# A nanobody against holo-[acyl-carrier-protein] synthase

The target is bacterial holo-[acyl-carrier-protein] synthase: MILGIGVDLVNIPRIERIIKKWGDKFKKRAFSESEIEYSEGYNRSYEHFAANFAVKEAFFKALGKGFKGNMRIHDVEVLRDENGKPYINLHGKAKRSTELLGVNSIHTSISHDVEYSVAVVILER

The starting nanobody, numbered sequentially along its chain: QLQLVESGGGLVQAGGSMRLSCAASRNVRLFVMGWHRQAPGKQRELVAKILFEKTNYADSVKGRFTISRDNTKNTVYLQMNSLKVEDTAVYYCAARPLGRREDYWGQGTQVTVSS

Co-folded model of the target and the binder:
């Protein structure tokens, strides 16, 4: 049973501008150490930051009214498996809230073209 | 759980070339892979490391050494050109999962550069 769906579109140049303006203050608030290291392993790091940010935003949209309280953005950690497929690893309040909602599976996919990254998140029982 | 096995070391004349290999026992695509070396009486030092498109080299080897990887073989290479006597050391392969502090280490392979 699908409990929620979220979609988010992120402008890559906008993410670049935010990171250049706020530096580590923004990066450490929005991303885990693993996510930062992953993205900065690529020459075009802002594409990867934008992709992960889109997944986090799509996740919060999928929670919808089921989300209350102070969830940290970096607690929605976006990782890659050995084949490069994105998956979500939850920490803190984000993990607890999804468990309380009875979420058994979290699906995500990423695509991008030119200046945008798009992500979808599906919460499944 | 991760085993690293170095090979390709040996004796080489100064000015020569040598390629080291490090075979991993599992997929290491999401690891920071590196080569370190330890000369007699000295501390182990970083030589080169690689993650995805990014490489880093010690100043003493820049322009002479190249790190690369083949993910289909779970293998990391160190191409060493224009070898010098001071490059003589035991060379160790290292692997660190993203976001962690601790490395896995190989047993090392001896490289000896003769004048």

All structures and binding changes described here are computed predictions, unconfirmed by measurement.

## 1. L30F/F52P

Introduced into the starting binder, L30F/F52P is a predicted setback for binding. Binder L30 rests against target Y38 and R80, whereas F30 meets N83 and G84 in a shifted pose. Binder F52 covers target Y38, G41 and Y42, but the smaller proline reaches only Y42. The starting design remains the baseline.

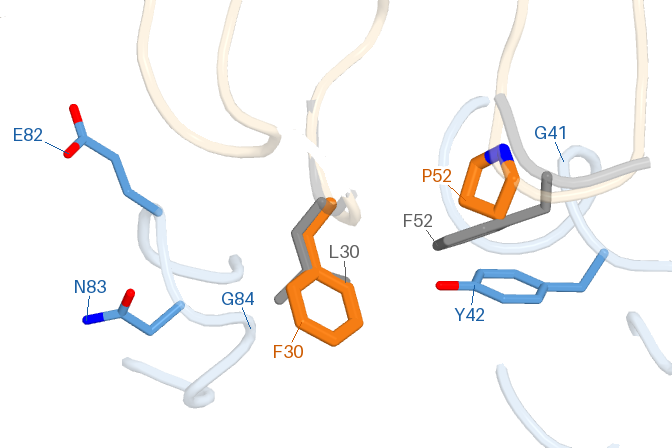
L30F/F52P near target Y42, N83 and G84, with old side chains gray, new ones orange and target residues blue. Throughout, dashed lines are the polar contacts of just the one model drawn; a bond that most other predictions lack is treated as absent in the text.

## 2. L51I/F52H

Should the binder carry L51I/F52H, its affinity is expected to fall sharply. In the baseline, binder L51 lies against target helix residues E37 and G41, while F52 covers Y38, G41 and Y42. Altered branching beside a more polar ring may spoil this fit, but the mutant cannot be placed reliably.

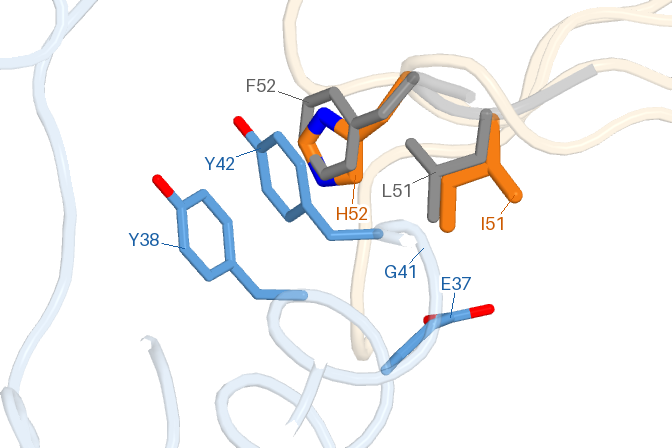
L51I/F52H overlaid on the baseline pose, with target E37, Y38, G41 and Y42.

## 3. L51H/R96Y

In the L51H/R96Y mutant, predicted recognition of the target is much poorer than in the baseline. Both original residues engage target E37, L51 through packing and R96 through a salt bridge. No dependable pose emerges, perhaps partly because tyrosine lacks the positive charge that complements this glutamate.

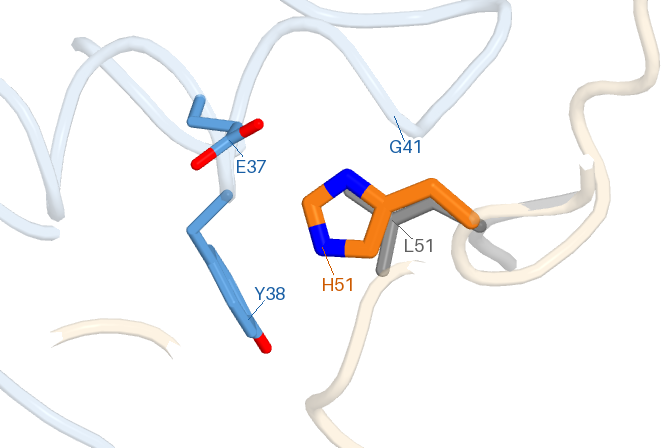
L51H overlaid on the baseline pose, with target E37, Y38 and G41.

## 4. R29N/F52N

For binding, R29N/F52N is predicted to be very harmful. Binder R29 only grazes target Y42, D81, E82 and G84, while F52 sits against Y38, G41 and Y42. Short amides supply neither the former's charge nor the latter's aromatic surface. Either loss could matter, and the mutant's placement is uncertain.

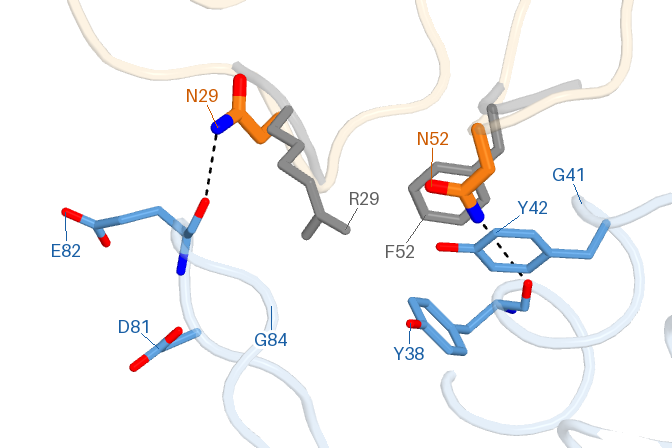
R29N/F52N with target Y38, Y42, D81 and E82.

## 5. R96D/L98N

Introduced into CDR3, R96D/L98N is a major setback for modelled binding, leaving no trustworthy pose. Aspartate would probably repel target E37, with which binder R96 forms a salt bridge. Asparagine also removes the hydrophobic surface that binder L98 presents to target E37 and Y38.

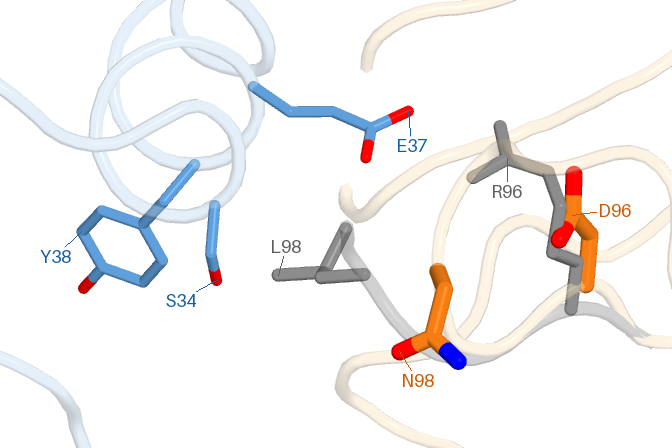
R96D/L98N overlaid on the baseline pose, with target S34, E37 and Y38.

## 6. F52W/E53L

Should the binder carry F52W/E53L, its computed affinity drops steeply. Binder E53 hydrogen-bonds to the backbone of target G41 and N43, and leucine has no polar side chain to offer there. Tryptophan may also be too bulky where binder F52 meets the target's tyrosines, although no credible pose is available to check this.

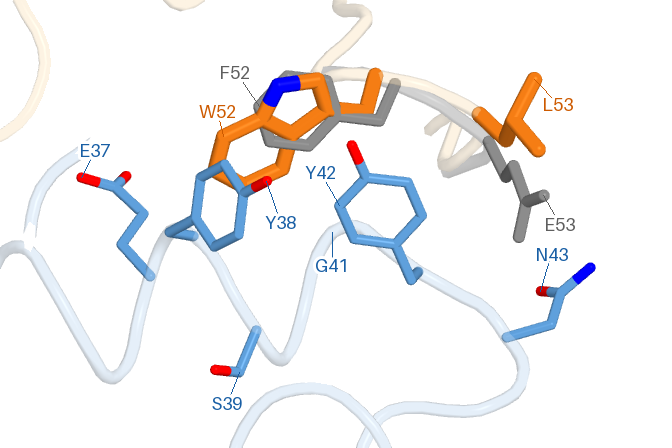
F52W/E53L overlaid on the baseline pose, with target Y38, G41, Y42 and N43.

## 7. F52Y/K54N

In the F52Y/K54N mutant, modelled recognition is far poorer than in the baseline, and the pose is unresolved. Binder K54 touches target N43 and bonds backbone to backbone with G41, a bond asparagine could in principle keep. Tyrosine merely adds a hydroxyl to binder F52. The old contacts do not explain so large a loss.

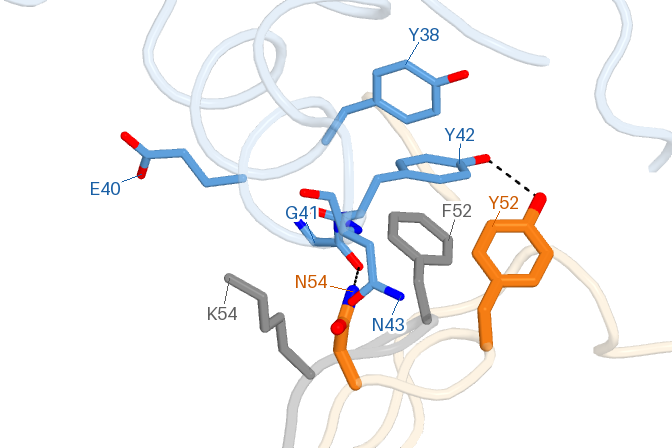
F52Y/K54N with target Y38, G41, Y42 and N43.

## 8. F52N/P97Q

For predicted binding, F52N/P97Q is harmful. The binder again gives up the ring facing target Y38, G41 and Y42, and finds no convincing position. Binder P97 has no persistent target contact, so any effect of replacing it may come through the shape or flexibility of CDR3.

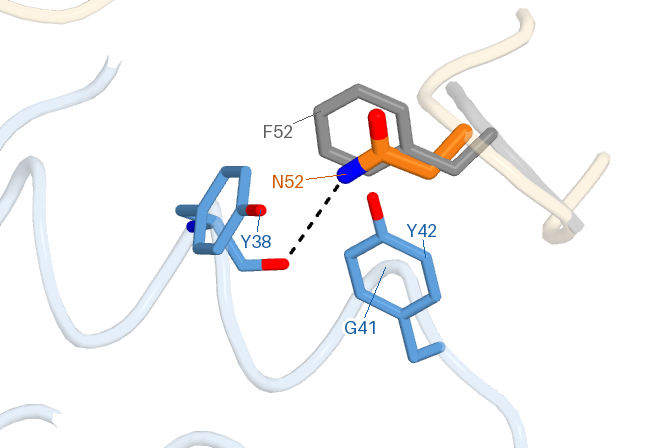
F52N with target Y38, G41 and Y42.

## 9. N27K/G99F

Introduced together, N27K/G99F are a severe predicted setback. Binder N27 leans on target E82, and the backbone of binder G99 hydrogen-bonds to target E37. Lysine might suit the acidic E82, but phenylalanine could crowd the interface or distort a turn that glycine permits. The mutant's geometry is too uncertain to tell.

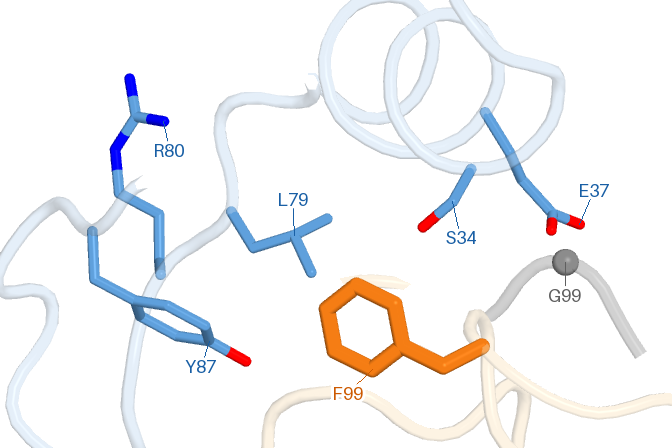
G99F overlaid on the baseline pose, with target S34, E37, L79, R80 and Y87.

## 10. L30N/F52H

Should the binder carry L30N/F52H, its affinity is expected to rise. Binder N30 exchanges leucine's packing against target Y38 and R80 for hydrogen bonds to the backbone of R80 and D81. Binder H52 keeps phenylalanine's contacts with target Y38, G41 and Y42. An amide satisfying exposed backbone groups plausibly explains the gain, though neither substitution is tested alone. This mutant becomes the baseline.

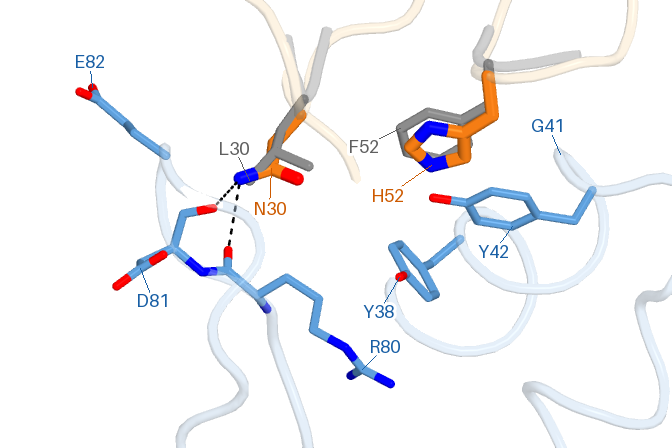
L30N/F52H with target Y38, G41, Y42, R80 and D81.

## 11. R29N/H52R

In the R29N/H52R mutant, computed recognition is much poorer than in the new baseline, with no settled pose. Binder R29 now rests on target G84, which the shorter asparagine may not reach. At binder position 52, a long, flexible arginine probably matches target Y38 and Y42 less well than a compact ring.

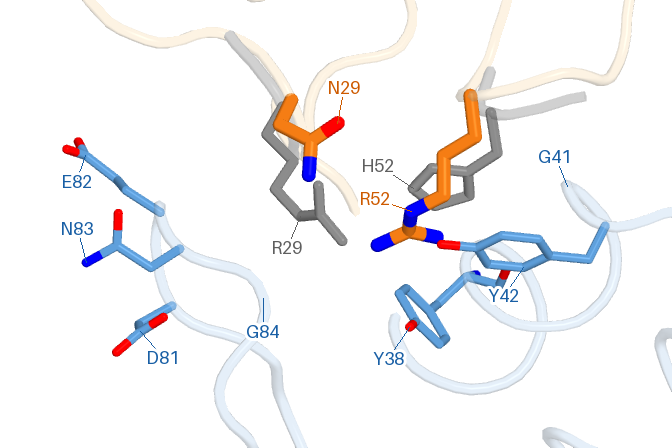
R29N/H52R overlaid on the baseline pose, with target Y38, Y42, E82 and G84.

## 12. L51N/G99Q

For binding, L51N/G99Q is predicted to be harmful. The pose shifts, and binder N51 hydrogen-bonds to the backbone of target E37 while still touching G41. Binder Q99 trades glycine's bond to target E37 for packing against L79 and hydrogen bonds to Y87 and the R80 backbone. These new bonds may not repay the cost of burying polar groups and moving the binder.

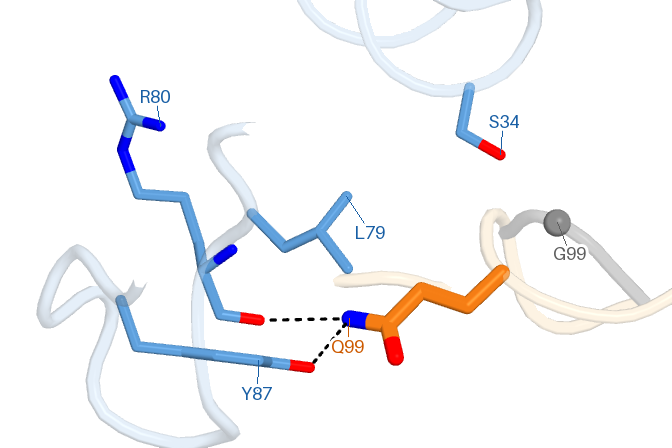
G99Q with target S34, L79, R80 and Y87, the baseline overlaid on the mutant's pose.

## 13. L51Y/E53Y

Introduced into CDR2, L51Y/E53Y is a large setback for predicted binding. Binder L51 fits against target E37 and G41, and binder E53 follows the target backbone from G41 to N43. Bulky rings may prevent this close approach, though the mutant's orientation remains undetermined.

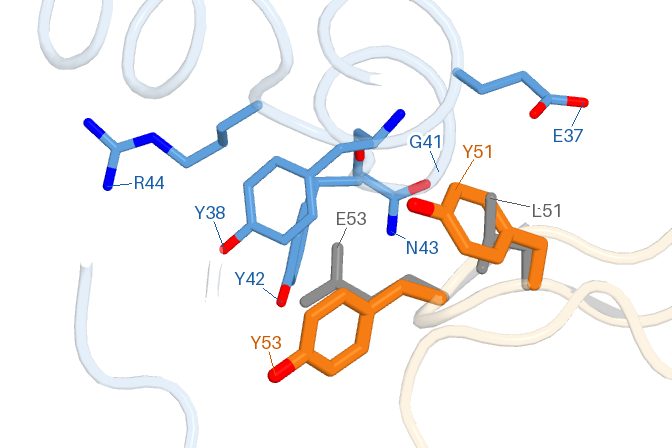
L51Y/E53Y overlaid on the baseline pose, with target E37, G41, Y42 and N43.

## 14. R26K/R29S

Should the binder carry R26K/R29S, its modelled affinity falls greatly. In the baseline, binder R26 forms a salt bridge with target E82, and binder R29 contacts target G84. The mutant docks differently, with neither K26 nor S29 steadily engaged. Keeping a positive charge at position 26 thus appears insufficient, at least when R29 is also lost.

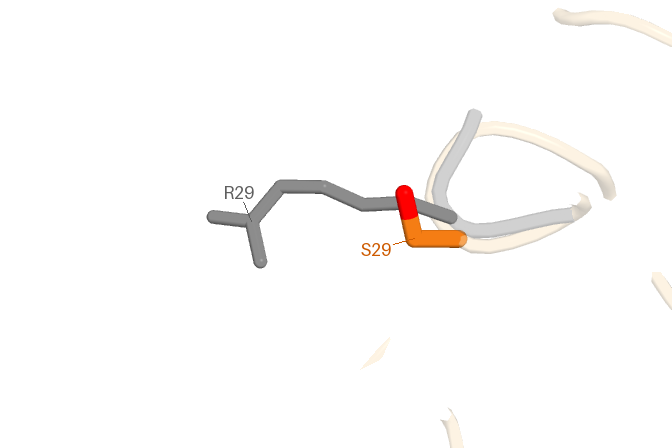
R29S, with the baseline overlaid on the mutant's pose and no target residue near enough to draw.

## 15. H52F/D103Y

In the H52F/D103Y mutant, predicted recognition is improved over the baseline. The restored F52 meets target Y38, G41 and Y42 as histidine does, while binder position 103 has no stable target contact before or after. Binder K54 stops touching target N43. These contacts leave the gain unexplained; a more hydrophobic ring or an indirect effect on CDR3 could contribute. Both substitutions enter the baseline.

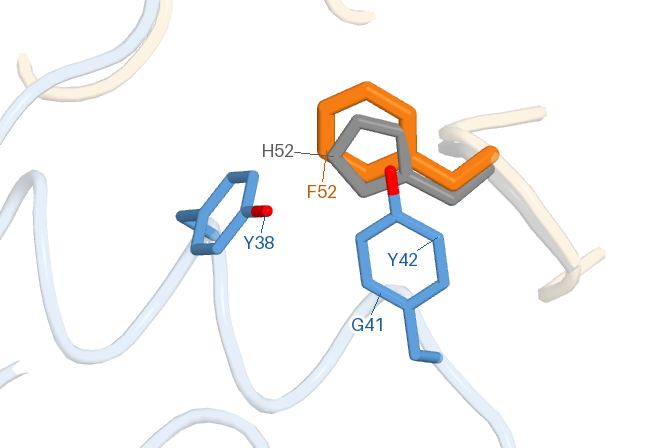
H52F with target Y38, G41 and Y42.

## 16. R29Q/N30A

For computed binding, R29Q/N30A is highly detrimental, and no reliable arrangement results. Alanine lacks the amide that suits binder N30 to the backbone of target R80 and D81. Glutamine removes the charge of binder R29, which lies against target G84, near the acidic D81 and E82. Both changes may loosen the hold on this loop.

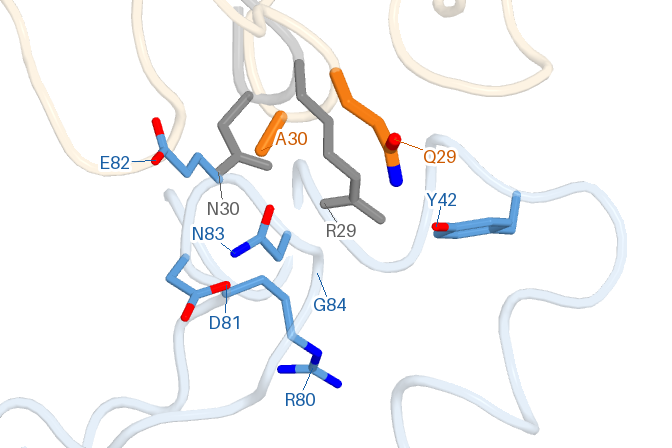
R29Q/N30A with target R80, D81, E82 and G84.

## 17. R26Y/R29Q

Introduced into CDR1, R26Y/R29Q is a major predicted setback. Binder Y26 makes no lasting contact in place of the salt bridge to target E82. Binder Q29 loses arginine's packing against target G84 and only brushes E82. Removing positive charge beside an acidic loop is a likely cause, and the baseline stands.

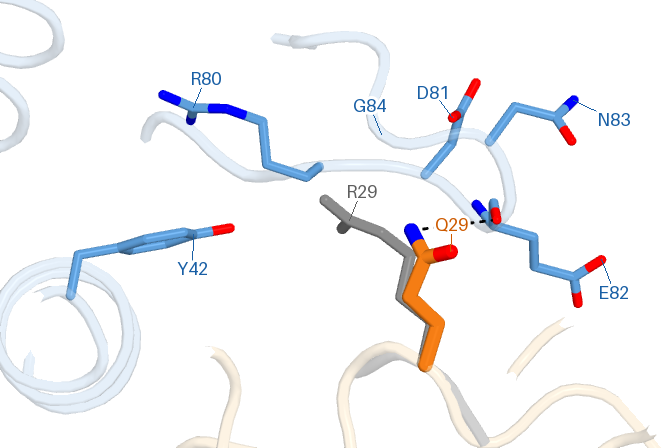
R29Q with target D81, E82, N83 and G84.

## What the target asks of a binder

The best design overall is mutant 15: QLQLVESGGGLVQAGGSMRLSCAASRNVRNFVMGWHRQAPGKQRELVAKILFEKTNYADSVKGRFTISRDNTKNTVYLQMNSLKVEDTAVYYCAARPLGRREYYWGQGTQVTVSS

It differs from the start by L30N/D103Y, position 52 having returned to phenylalanine. It is predicted to bind far better than the starting nanobody, and its interface is modelled with confidence.

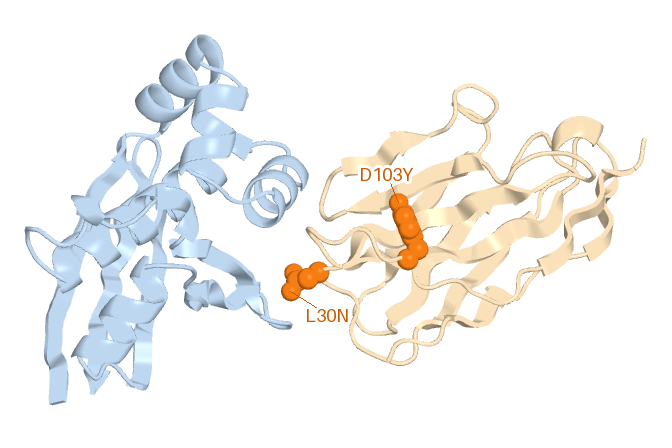
The final complex, with the target pale blue, the binder pale orange and the L30N/D103Y side chains as orange spheres.

The predictions favor a binder that holds two patches of the target. At target R80 to G84, they favor a polar, positively charged CDR1: R26 pairs with target E82, N27 rests against the same glutamate, R29 lies on target G84, and N30 bonds to the target backbone. Every mutant replacing R29 fares much worse, despite its modest contacts.

Along target E37 to N43, they favor compact hydrophobic side chains and close backbone contact. Binder L51 and L98 cover the helix, and position 52 suits a moderately sized ring, phenylalanine or, alongside N30, histidine. Binder E53 and K54 bond through their backbones to target G41, while target E37 takes a salt bridge from binder R96 and a backbone hydrogen bond from binder G99. Binder Y103 is retained without an evident interface role.

The predictions disfavor removing the interface arginines, adding bulk at binder positions 51 to 53 or 99, making L51 or L98 polar, and abandoning the aromatic ring at 52. Because every mutant carries paired substitutions, these preferences for individual positions remain inferences.